# Shaping an antibody against a DUF3572 protein

The target is a DUF3572 domain-containing protein from Alphaproteobacteria. The site is a largely helical surface where acidic side chains border a hydrophobic patch.

Target sequence: MTRSVETPPGGAAHGLAIQGLSFIAEDMDRLGQFLALSGFGPAELRARAGDPAFLGGVLDFLLSDEALVVAFADWAAVDPASVLALRQKLPGGSIE

Starting antibody Fv: VH: EVQLVQSGGGLVKPGGSLRLSCAASGITFSDYDMSWVRQAPGKGLEWVSVITKLGFTFYADSVKGRFTISRDNSKNTLYLQMNSLRAEDTAVYYCARGSSSSSSGLAFDYWGQGTLVTVSS VL: DIQMTQSPSSLSASVGDRVTITCRASQSISHFLNWYQQKPGKAPKLLIYAADKLQSGVPSRFSGSGSETEFTLTISSLHPDDFATYYCQQGFYTPPITFGQGTKVEIK

This is the structural model for those sequences.
Amino acid sequence: MTRSVETPPGGAAHGLAIQGLSFIAEDMDRLGQFLALSGFGPAELRARAGDPAFLGGVLDFLLSDEALVVAFADWAAVDPASVLALRQKLPGGSIE
Amino acid sequence: EVQLVQSGGGLVKPGGSLRLSCAASGITFSDYDMSWVRQAPGKGLEWVSVITKLGFTFYADSVKGRFTISRDNSKNTLYLQMNSLRAEDTAVYYCARGSSSSSSGLAFDYWGQGTLVTVSS
Amino acid sequence: DIQMTQSPSSLSASVGDRVTITCRASQSISHFLNWYQQKPGKAPKLLIYAADKLQSGVPSRFSGSGSETEFTLTISSLHPDDFATYYCQQGFYTPPITFGQGTKVEIK
């Protein structure tokens, strides 16, 4: 998997969230947990991958558990703090 | 040495029920996702169902509502309860161990020997 | 659902030939593509995982390549033991898990 370092600010959040979805889907337990909490079916994830509000929810799921977000950040080779910062660029983000 | 030994196949009439078993040895069974994959005579492979390490289940659309995957980690055994069987369910059913590697996704690195299920009047 | 299409459906080849089988996904699956070999009456055997990684115990004449939507299994020099049916499989993103329809490699 090759990382891109040339992404506009809003696009960086979108890109990170897409990576987040891939990270969740790689482990069927992570996928099962995400689907159970979100109420979505698997087909709905594919249909919504372009929806910024949905992608914000993906990052919210990862941020809900410290161990989970650290594992994702290591997998994506990013600083855990940047996940929270980039979450704020997508719809529904908190001001914090 | 990993071994997956299957049992429970046979001939059954349409509308009938059958339970398949897959007993694992040589592994820490609870560490792995487990799947059923079937193959109709002369046809290709079709994934049927998976049960994850934590017990989440997923099914192919063709079997949803009729088949139930389950596992008993204390017995190192995977099950498939098949209800409301149809002629198109006729196949060899394989249990398969899922790889836990995050870089491979769900790859099936060990397979049982296969169990024939025939659904015929 | 992600459809996996293999080509060709079958081929005839001689021992020593280079054999190439293609698998195409209906949408990107990154590198999460696996290859299996199956002989009549036997369970499938994993050959390649993660598009290009050789499973333990598999001869080095087997190799995989590709990413995203197009993947290739290559047998550099066909052996008598290699006459079998080969399947590609995408194994993640979201269920359902799907296989290609298979490619039968027969002796010429």

The prefixes H: and L: mark the antibody's heavy and light chains, each numbered sequentially, and unprefixed residues belong to the target. All structures and verdicts on interface quality here are predictions, untested by experiment.

At the start, CDR-H2 surrounds Asp29 and shares the patch of Met28, Leu31, Leu35 and Pro42 with CDR-L3, while L:Phe32 rests against Glu26. Each step makes substitutions in the incumbent, the best design so far.

## The hydrophobic patch and its rim

Can isoleucines replace the CDR-H2 rings, through H:p.Phe56Ile and H:p.Phe58Ile? The pair is disfavored by the calculation. In the incumbent, H:Phe56 lies over Gly32 and Gln33, and H:Phe58 spans Met28, Leu31, Leu35 and Pro42. The variant has no reliable pose, perhaps because short, branched side chains cannot cover the same surface.

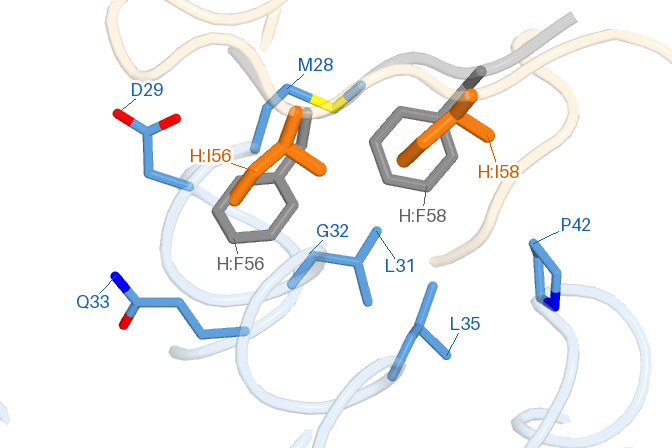
H:p.Phe56Ile and H:p.Phe58Ile, with old side chains in gray, new ones in orange, and target residues including Met28, Leu31 and Gly32 in blue. These views use one predicted model apiece and draw its polar contacts as dashes; the text counts only contacts that most of the models share.

What about H:p.Phe56Leu with H:p.Ser102Asp in CDR-H3? This too is disfavored, and its placement is uncertain. The ring over Gly32 and Gln33 is gone, and a carboxylate replaces a serine that grazes Glu26. Lost packing or repulsion between acids could be responsible.

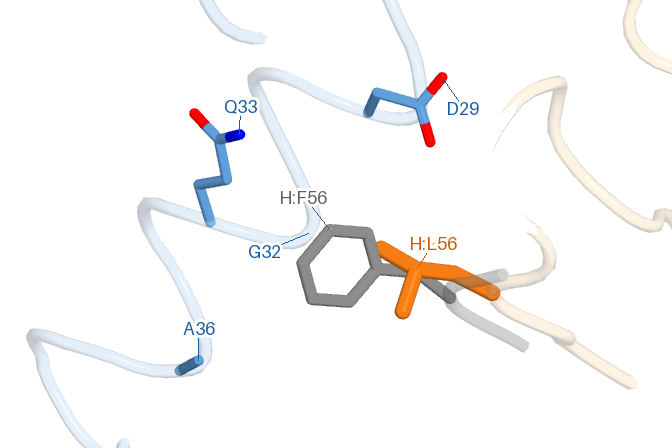
H:p.Phe56Leu beside Asp29, Gly32, Gln33 and Ala36.

How do H:p.Gly55Leu, H:p.Gly105Arg and L:p.Tyr93His fare? The calculation disfavors them and finds no convincing pose. H:Gly55 and H:Gly105 only brush Asp29 and Glu26, respectively, while L:Tyr93 leans on Ala25 and Arg46. Arginine near an acid looks attractive, but glycine permits tight turns and close approaches that larger residues may prevent.

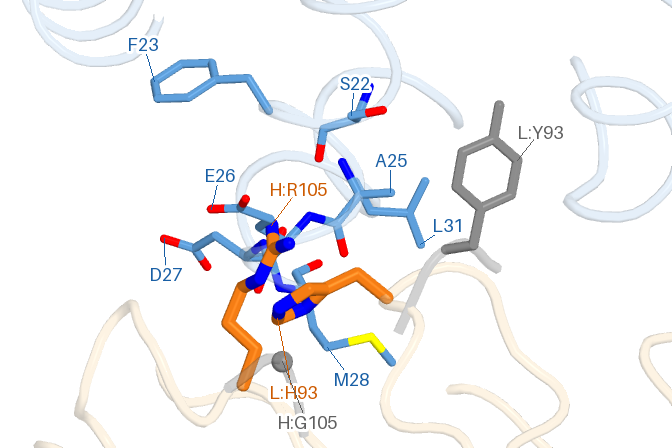
L:p.Tyr93His and H:p.Gly105Arg, overlaid on the earlier pose near Ala25 and Glu26.

What follows from H:p.Phe56Met, H:p.Phe58Pro and L:p.Phe92His? The set is disfavored and cannot be placed with confidence. L:Phe92 has no consistent contact to lose, so suspicion falls on removing the heavy-chain rings from Gly32 and the hydrophobic patch. Proline may also distort the backbone.

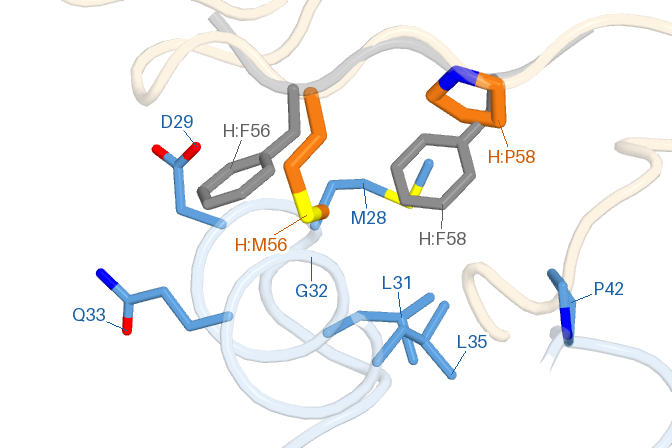
H:p.Phe56Met and H:p.Phe58Pro on the earlier pose, facing Met28, Leu31, Gly32 and Leu35.

Does the interface accept H:p.Asp33Ser, L:p.Phe32Leu and L:p.Pro95Leu? Together they are disfavored, leaving the starting design in place. Serine should relieve the like-charge pairing of H:Asp33 with Asp29, but the other substitutions alter the side chains against Glu26 and against Met28, Leu31 and Pro42. Without a dependable pose, these effects cannot be separated.

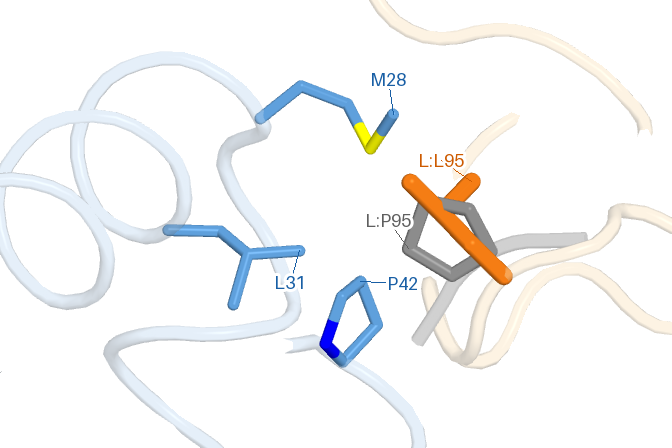
L:p.Pro95Leu superimposed on the earlier pose beside Met28, Leu31 and Pro42.

Where do H:p.Phe56Tyr, H:p.Phe58Met and L:p.His31Asn lead? The calculation is about indifferent, so the incumbent stays. Tyrosine still covers Gly32 and Gln33, and flexible methionine reaches the same patch residues as phenylalanine. L:Asn31 gives up the contact with Met1, while H:Asp33 gains Met28 and L:Thr94 gains Leu31. A ring at H:58 appears dispensable in this setting.

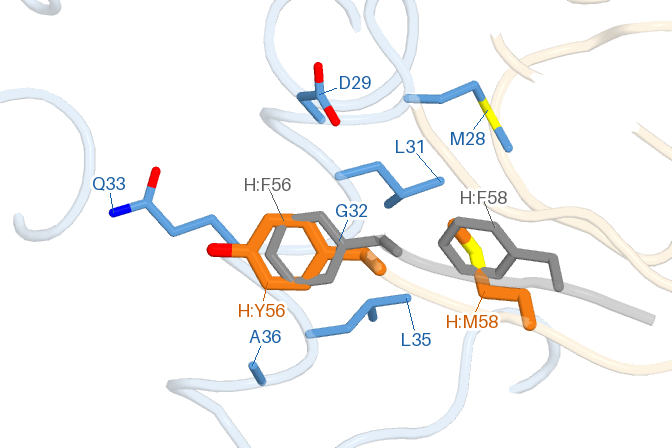
H:p.Phe58Met and H:p.Phe56Tyr with Met28, Leu31, Gly32, Gln33 and Leu35.

## Around Met28 and Asp29

What happens with H:p.Thr52Ser and L:p.Pro95Leu? The pair is favored by the calculation and becomes the incumbent. H:Ser52 keeps threonine's contact with Met28 and hydrogen bond to Asp29, and now also packs against Asp29. L:Leu95 holds Pro42 but releases Met28 and Leu31. Meanwhile H:Asp33 and H:Val50 reach Met28, and H:Lys53 settles against Asp29. Removing a methyl group may let CDR-H2 sit closer, although neither substitution is tested alone.

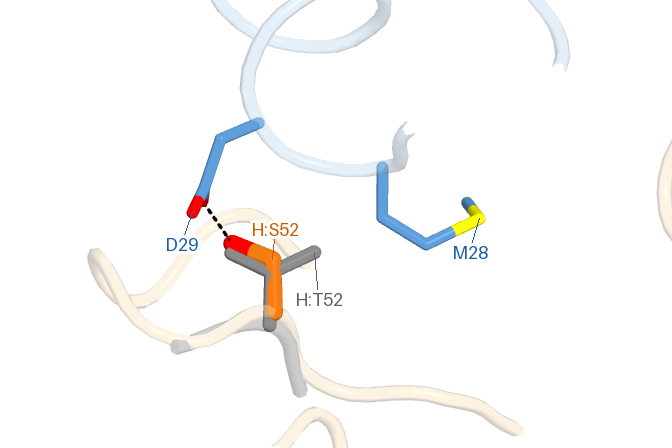
H:p.Thr52Ser next to Met28 and Asp29.

How does the site respond to H:p.Val50Leu, L:p.Phe32His and L:p.Leu95Tyr? They are strongly disfavored, with no trustworthy pose. H:Val50 already touches Met28 and L:Leu95 touches Pro42, so enlarging both may crowd the patch. The ring against Glu26 changes as well.

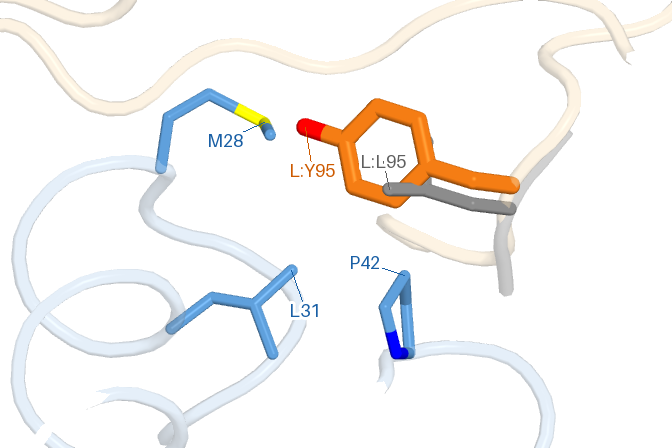
L:p.Leu95Tyr laid onto the earlier pose near Met28, Leu31 and Pro42.

What do the hydroxyls of H:p.Leu54Ser and H:p.Phe58Tyr bring? The result is roughly a tie, and neither is kept. H:Ser54 retains the backbone hydrogen bond to Asp29 and trades packing for further hydrogen bonding. H:Tyr58 bonds to the backbone of Met28 and Gly32 but loses Leu35. Contacts with Arg46 rearrange and H:Lys53 stops packing against Asp29, so gains and losses plausibly cancel.

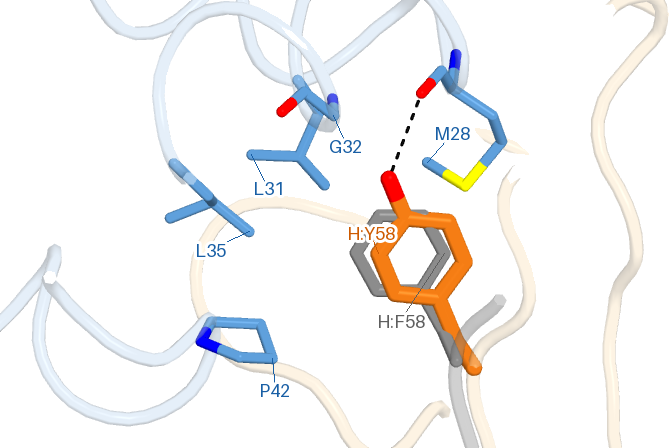
H:p.Phe58Tyr among Met28, Leu31, Gly32 and Leu35.

Are H:p.Phe58Leu and L:p.Phe92Ser tolerated? The calculation disfavors them heavily and leaves the pose unresolved. Leucine may lack the reach of H:Phe58 across Met28, Leu31 and Leu35. L:Phe92 has no stable target contact here, though it could support its own loop.

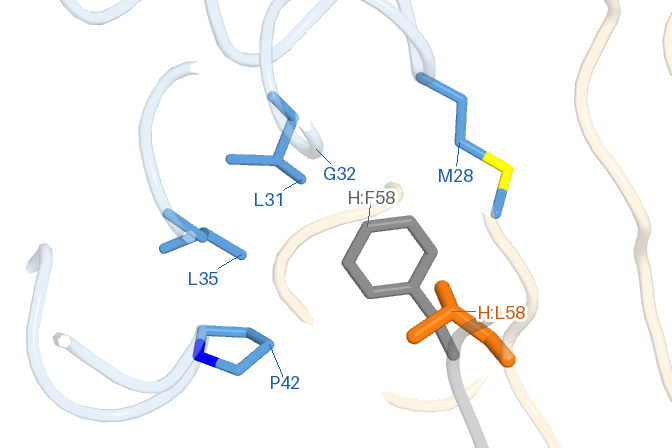
H:p.Phe58Leu opposite Met28, Leu31, Leu35 and Pro42.

## The Glu26 side and neighboring loops

What comes of H:p.Phe56Tyr with H:p.Ser103Arg? This step is favored, and both substitutions carry forward. H:Tyr56 adds Asp29 to its packing on Gly32 and Gln33. Where serine only skims Glu26, H:Arg103 lies against Trp75, although L:Thr94 loses its packing on Arg46. The same tyrosine appeared earlier in a tie, which hints at a role for arginine without isolating it.

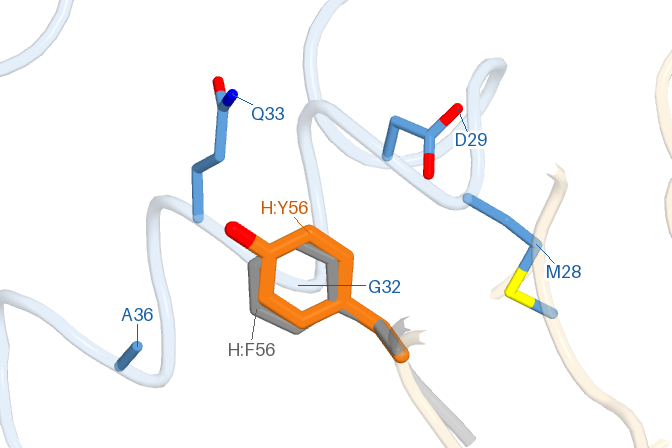
H:p.Phe56Tyr alongside Asp29, Gly32 and Gln33.

Do the charges of H:p.Leu54Asp and L:p.Phe32Arg suit the site? They are disfavored by a wide margin, and no clear pose emerges. H:Leu54 packs against Asp29 and bonds to it through the backbone, so an acid there probably meets repulsion. Arginine could in principle pair with Glu26, but it replaces the ring resting on that residue.

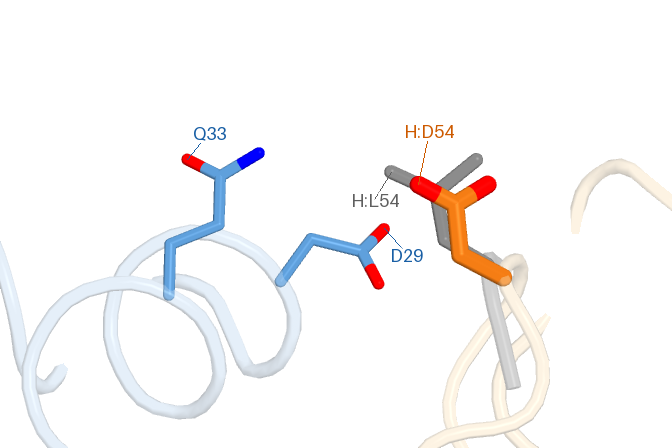
H:p.Leu54Asp overlaid on the earlier pose by Asp29 and Gln33.

What is the effect of H:p.Ser102Arg, H:p.Ala107Tyr and L:p.Tyr93Leu? The calculation favors the trio, making it the incumbent. H:Arg102 exchanges a faint touch on Glu26 for packing on Trp75 and hydrogen bonds to the backbone of Asp74 and Trp75, work that suits a long side chain tipped with donors. L:Leu93 meets hydrophobic Leu21, whereas the tyrosine by now only grazes Ala25 and Leu31. H:107 makes no lasting contact before or after. The backbones of H:Ser104 and H:Gly105 bond to Glu26 as L:Phe32 leaves it.

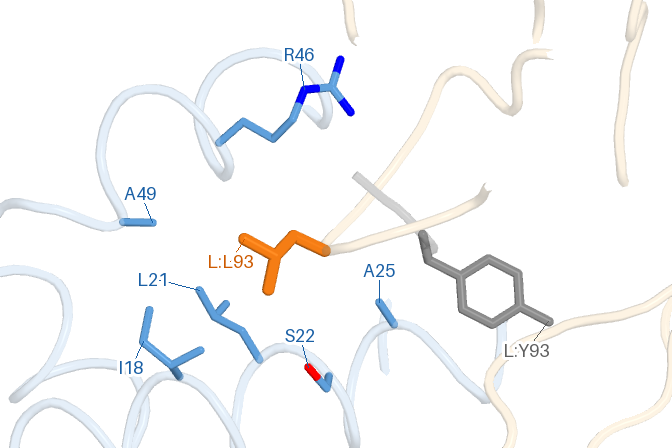
L:p.Tyr93Leu near Leu21, Ala25 and Arg46, with the old binder laid onto the new pose.

How are H:p.Tyr56Thr and H:p.Gly105Phe received? The pair is sharply disfavored and lacks a credible pose. Threonine is probably too small to cover Asp29, Gly32 and Gln33, and phenylalanine may obstruct the approach that lets the H:Gly105 backbone bond to Glu26.

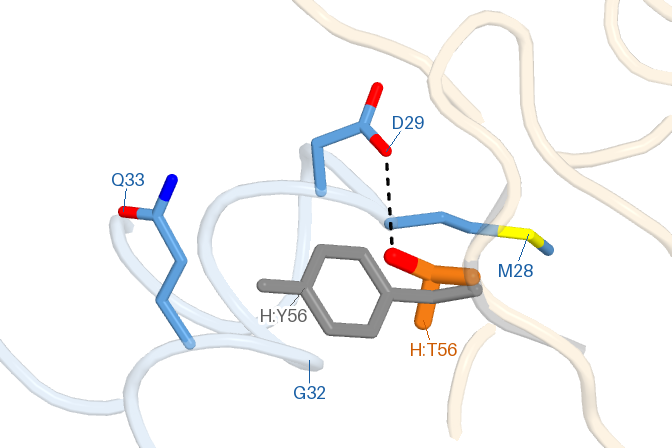
H:p.Tyr56Thr with Met28, Asp29, Gly32 and Gln33.

What about H:p.Ser99Thr, L:p.Phe32Tyr and the reversion L:p.Leu95Pro? Favored by the calculation, all three are retained. L:Tyr32 hydrogen-bonds to Glu26, which phenylalanine, just brushing Ser22, has no hydroxyl to do. L:Pro95 contacts Met28 in place of leucine's current partner, Leu31, and H:99 remains without a steady contact. H:Ser100 bonds to the Glu26 backbone as the bonds from H:Ser104 and H:Gly105 disappear, while L:Leu93 gains Leu45 and L:Thr94 gains Leu31. The credit belongs to the combination.

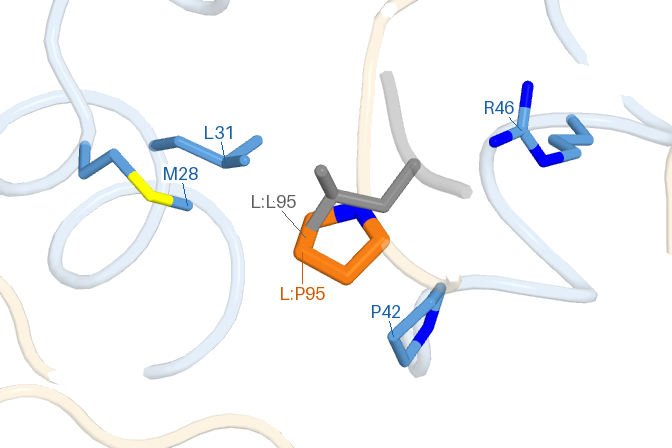
L:p.Leu95Pro beside Met28, Leu31, Pro42 and Arg46.

## Across the site, from Trp75 to Arg46

Can H:p.Phe58Met join H:p.Arg102Ile and H:p.Ser104Lys? The calculation strongly disfavors this set and gives no secure pose. Methionine covered the hydrophobic patch in an earlier tie, and H:Ser104 hardly touches Glu26. The likeliest cost is therefore at H:102, where isoleucine cannot reproduce arginine's hydrogen bond to the Trp75 backbone.

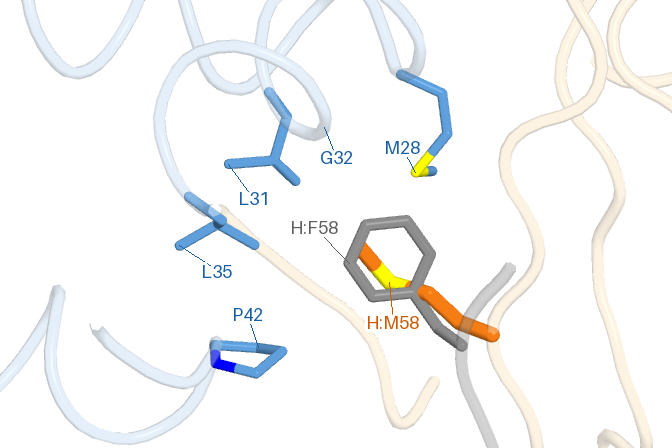
H:p.Phe58Met facing Met28, Leu31 and Leu35.

What do the aromatic substitutions H:p.Leu54Phe and H:p.Arg102Trp do? They are greatly disfavored, and the variant's position is unclear. Tryptophan might pack against Trp75, but it lacks arginine's flexible reach to that residue's backbone. Phenylalanine may also be too bulky for leucine's place against Asp29.

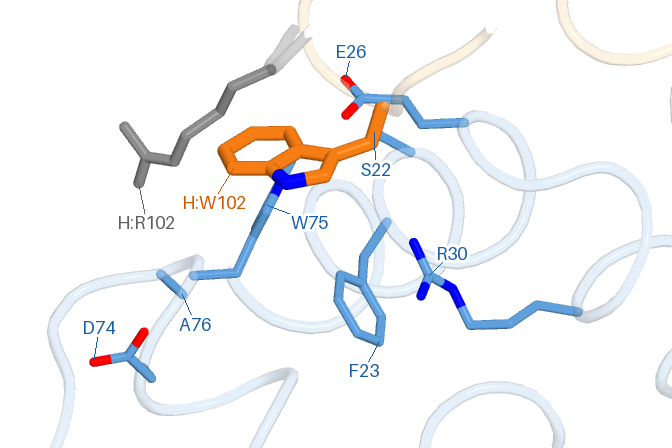
H:p.Arg102Trp on the earlier pose near Glu26, Asp74 and Trp75.

How do H:p.Ser52Ile, L:p.Thr94Val and L:p.Pro95Arg compare with the incumbent? They are heavily disfavored, with no reliable pose. Isoleucine removes the hydroxyl beside Asp29. Valine alters a residue touching Leu31, Pro42 and Arg46, and arginine puts a long, charged side chain where proline meets Met28. Any of these could contribute.

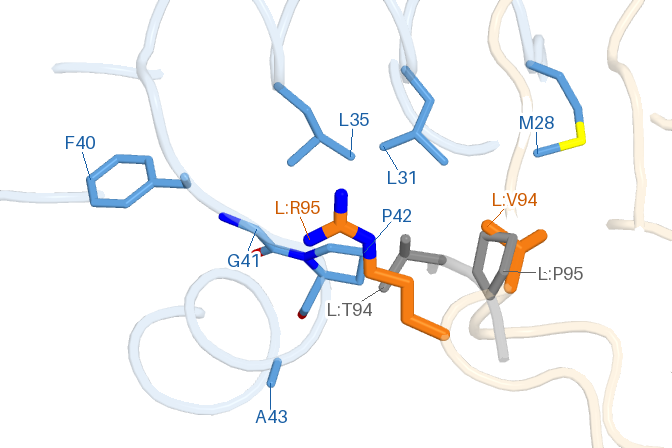
L:p.Thr94Val and L:p.Pro95Arg superimposed on the earlier pose by Met28, Leu31 and Pro42.

## The whole interface

The best design is the incumbent formed by H:p.Ser99Thr, L:p.Phe32Tyr and the return to L:Pro95. It also carries H:Ser52, H:Tyr56, H:Arg102, H:Arg103, H:Tyr107 and L:Leu93. The calculation favors it far above the start, and its predicted interface is confident.

Final sequence: VH: EVQLVQSGGGLVKPGGSLRLSCAASGITFSDYDMSWVRQAPGKGLEWVSVISKLGYTFYADSVKGRFTISRDNSKNTLYLQMNSLRAEDTAVYYCARGTSSRRSGLYFDYWGQGTLVTVSS VL: DIQMTQSPSSLSASVGDRVTITCRASQSISHYLNWYQQKPGKAPKLLIYAADKLQSGVPSRFSGSGSETEFTLTISSLHPDDFATYYCQQGFLTPPITFGQGTKVEIK

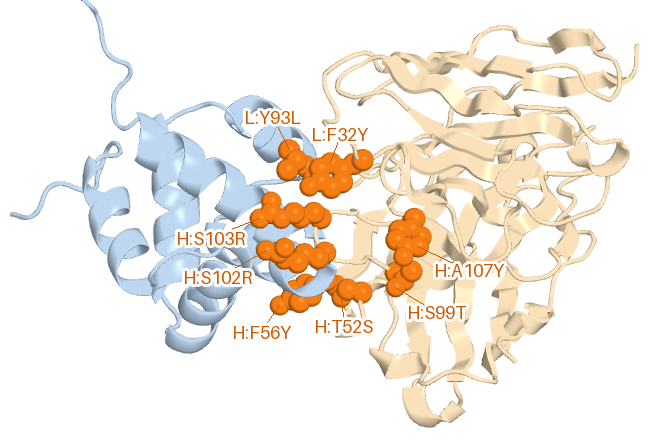
The final complex, with the target pale blue, the binder pale orange and side chains that differ from the start as orange spheres.

Because substitutions always come in groups, the preferences at single positions are inferences. Around Asp29, the predictions favor a small hydroxyl at H:52, a salt-bridging lysine at H:53 and a backbone hydrogen bond from H:54, where leucine or serine serves. Over Gly32 and Gln33 they favor an aromatic ring at H:56.

On the hydrophobic patch they favor phenylalanine at H:58, with tyrosine and methionine each appearing in a tie, and proline or leucine at L:95. L:Leu93 extends the packing to Leu21 and Leu45, and the CDR-L3 backbone bonds to Arg46. On the other flank, they favor tyrosine at L:32 for Glu26 and arginines at H:102 and H:103 for Trp75.

The predictions argue against acids at H:54 or H:102, nonaromatic residues at H:56, and isoleucine, leucine or proline at H:58. They also discourage bulky replacements for H:Ser52 or H:Gly105, hydrophobic replacements for H:Arg102, and tyrosine or arginine at L:95.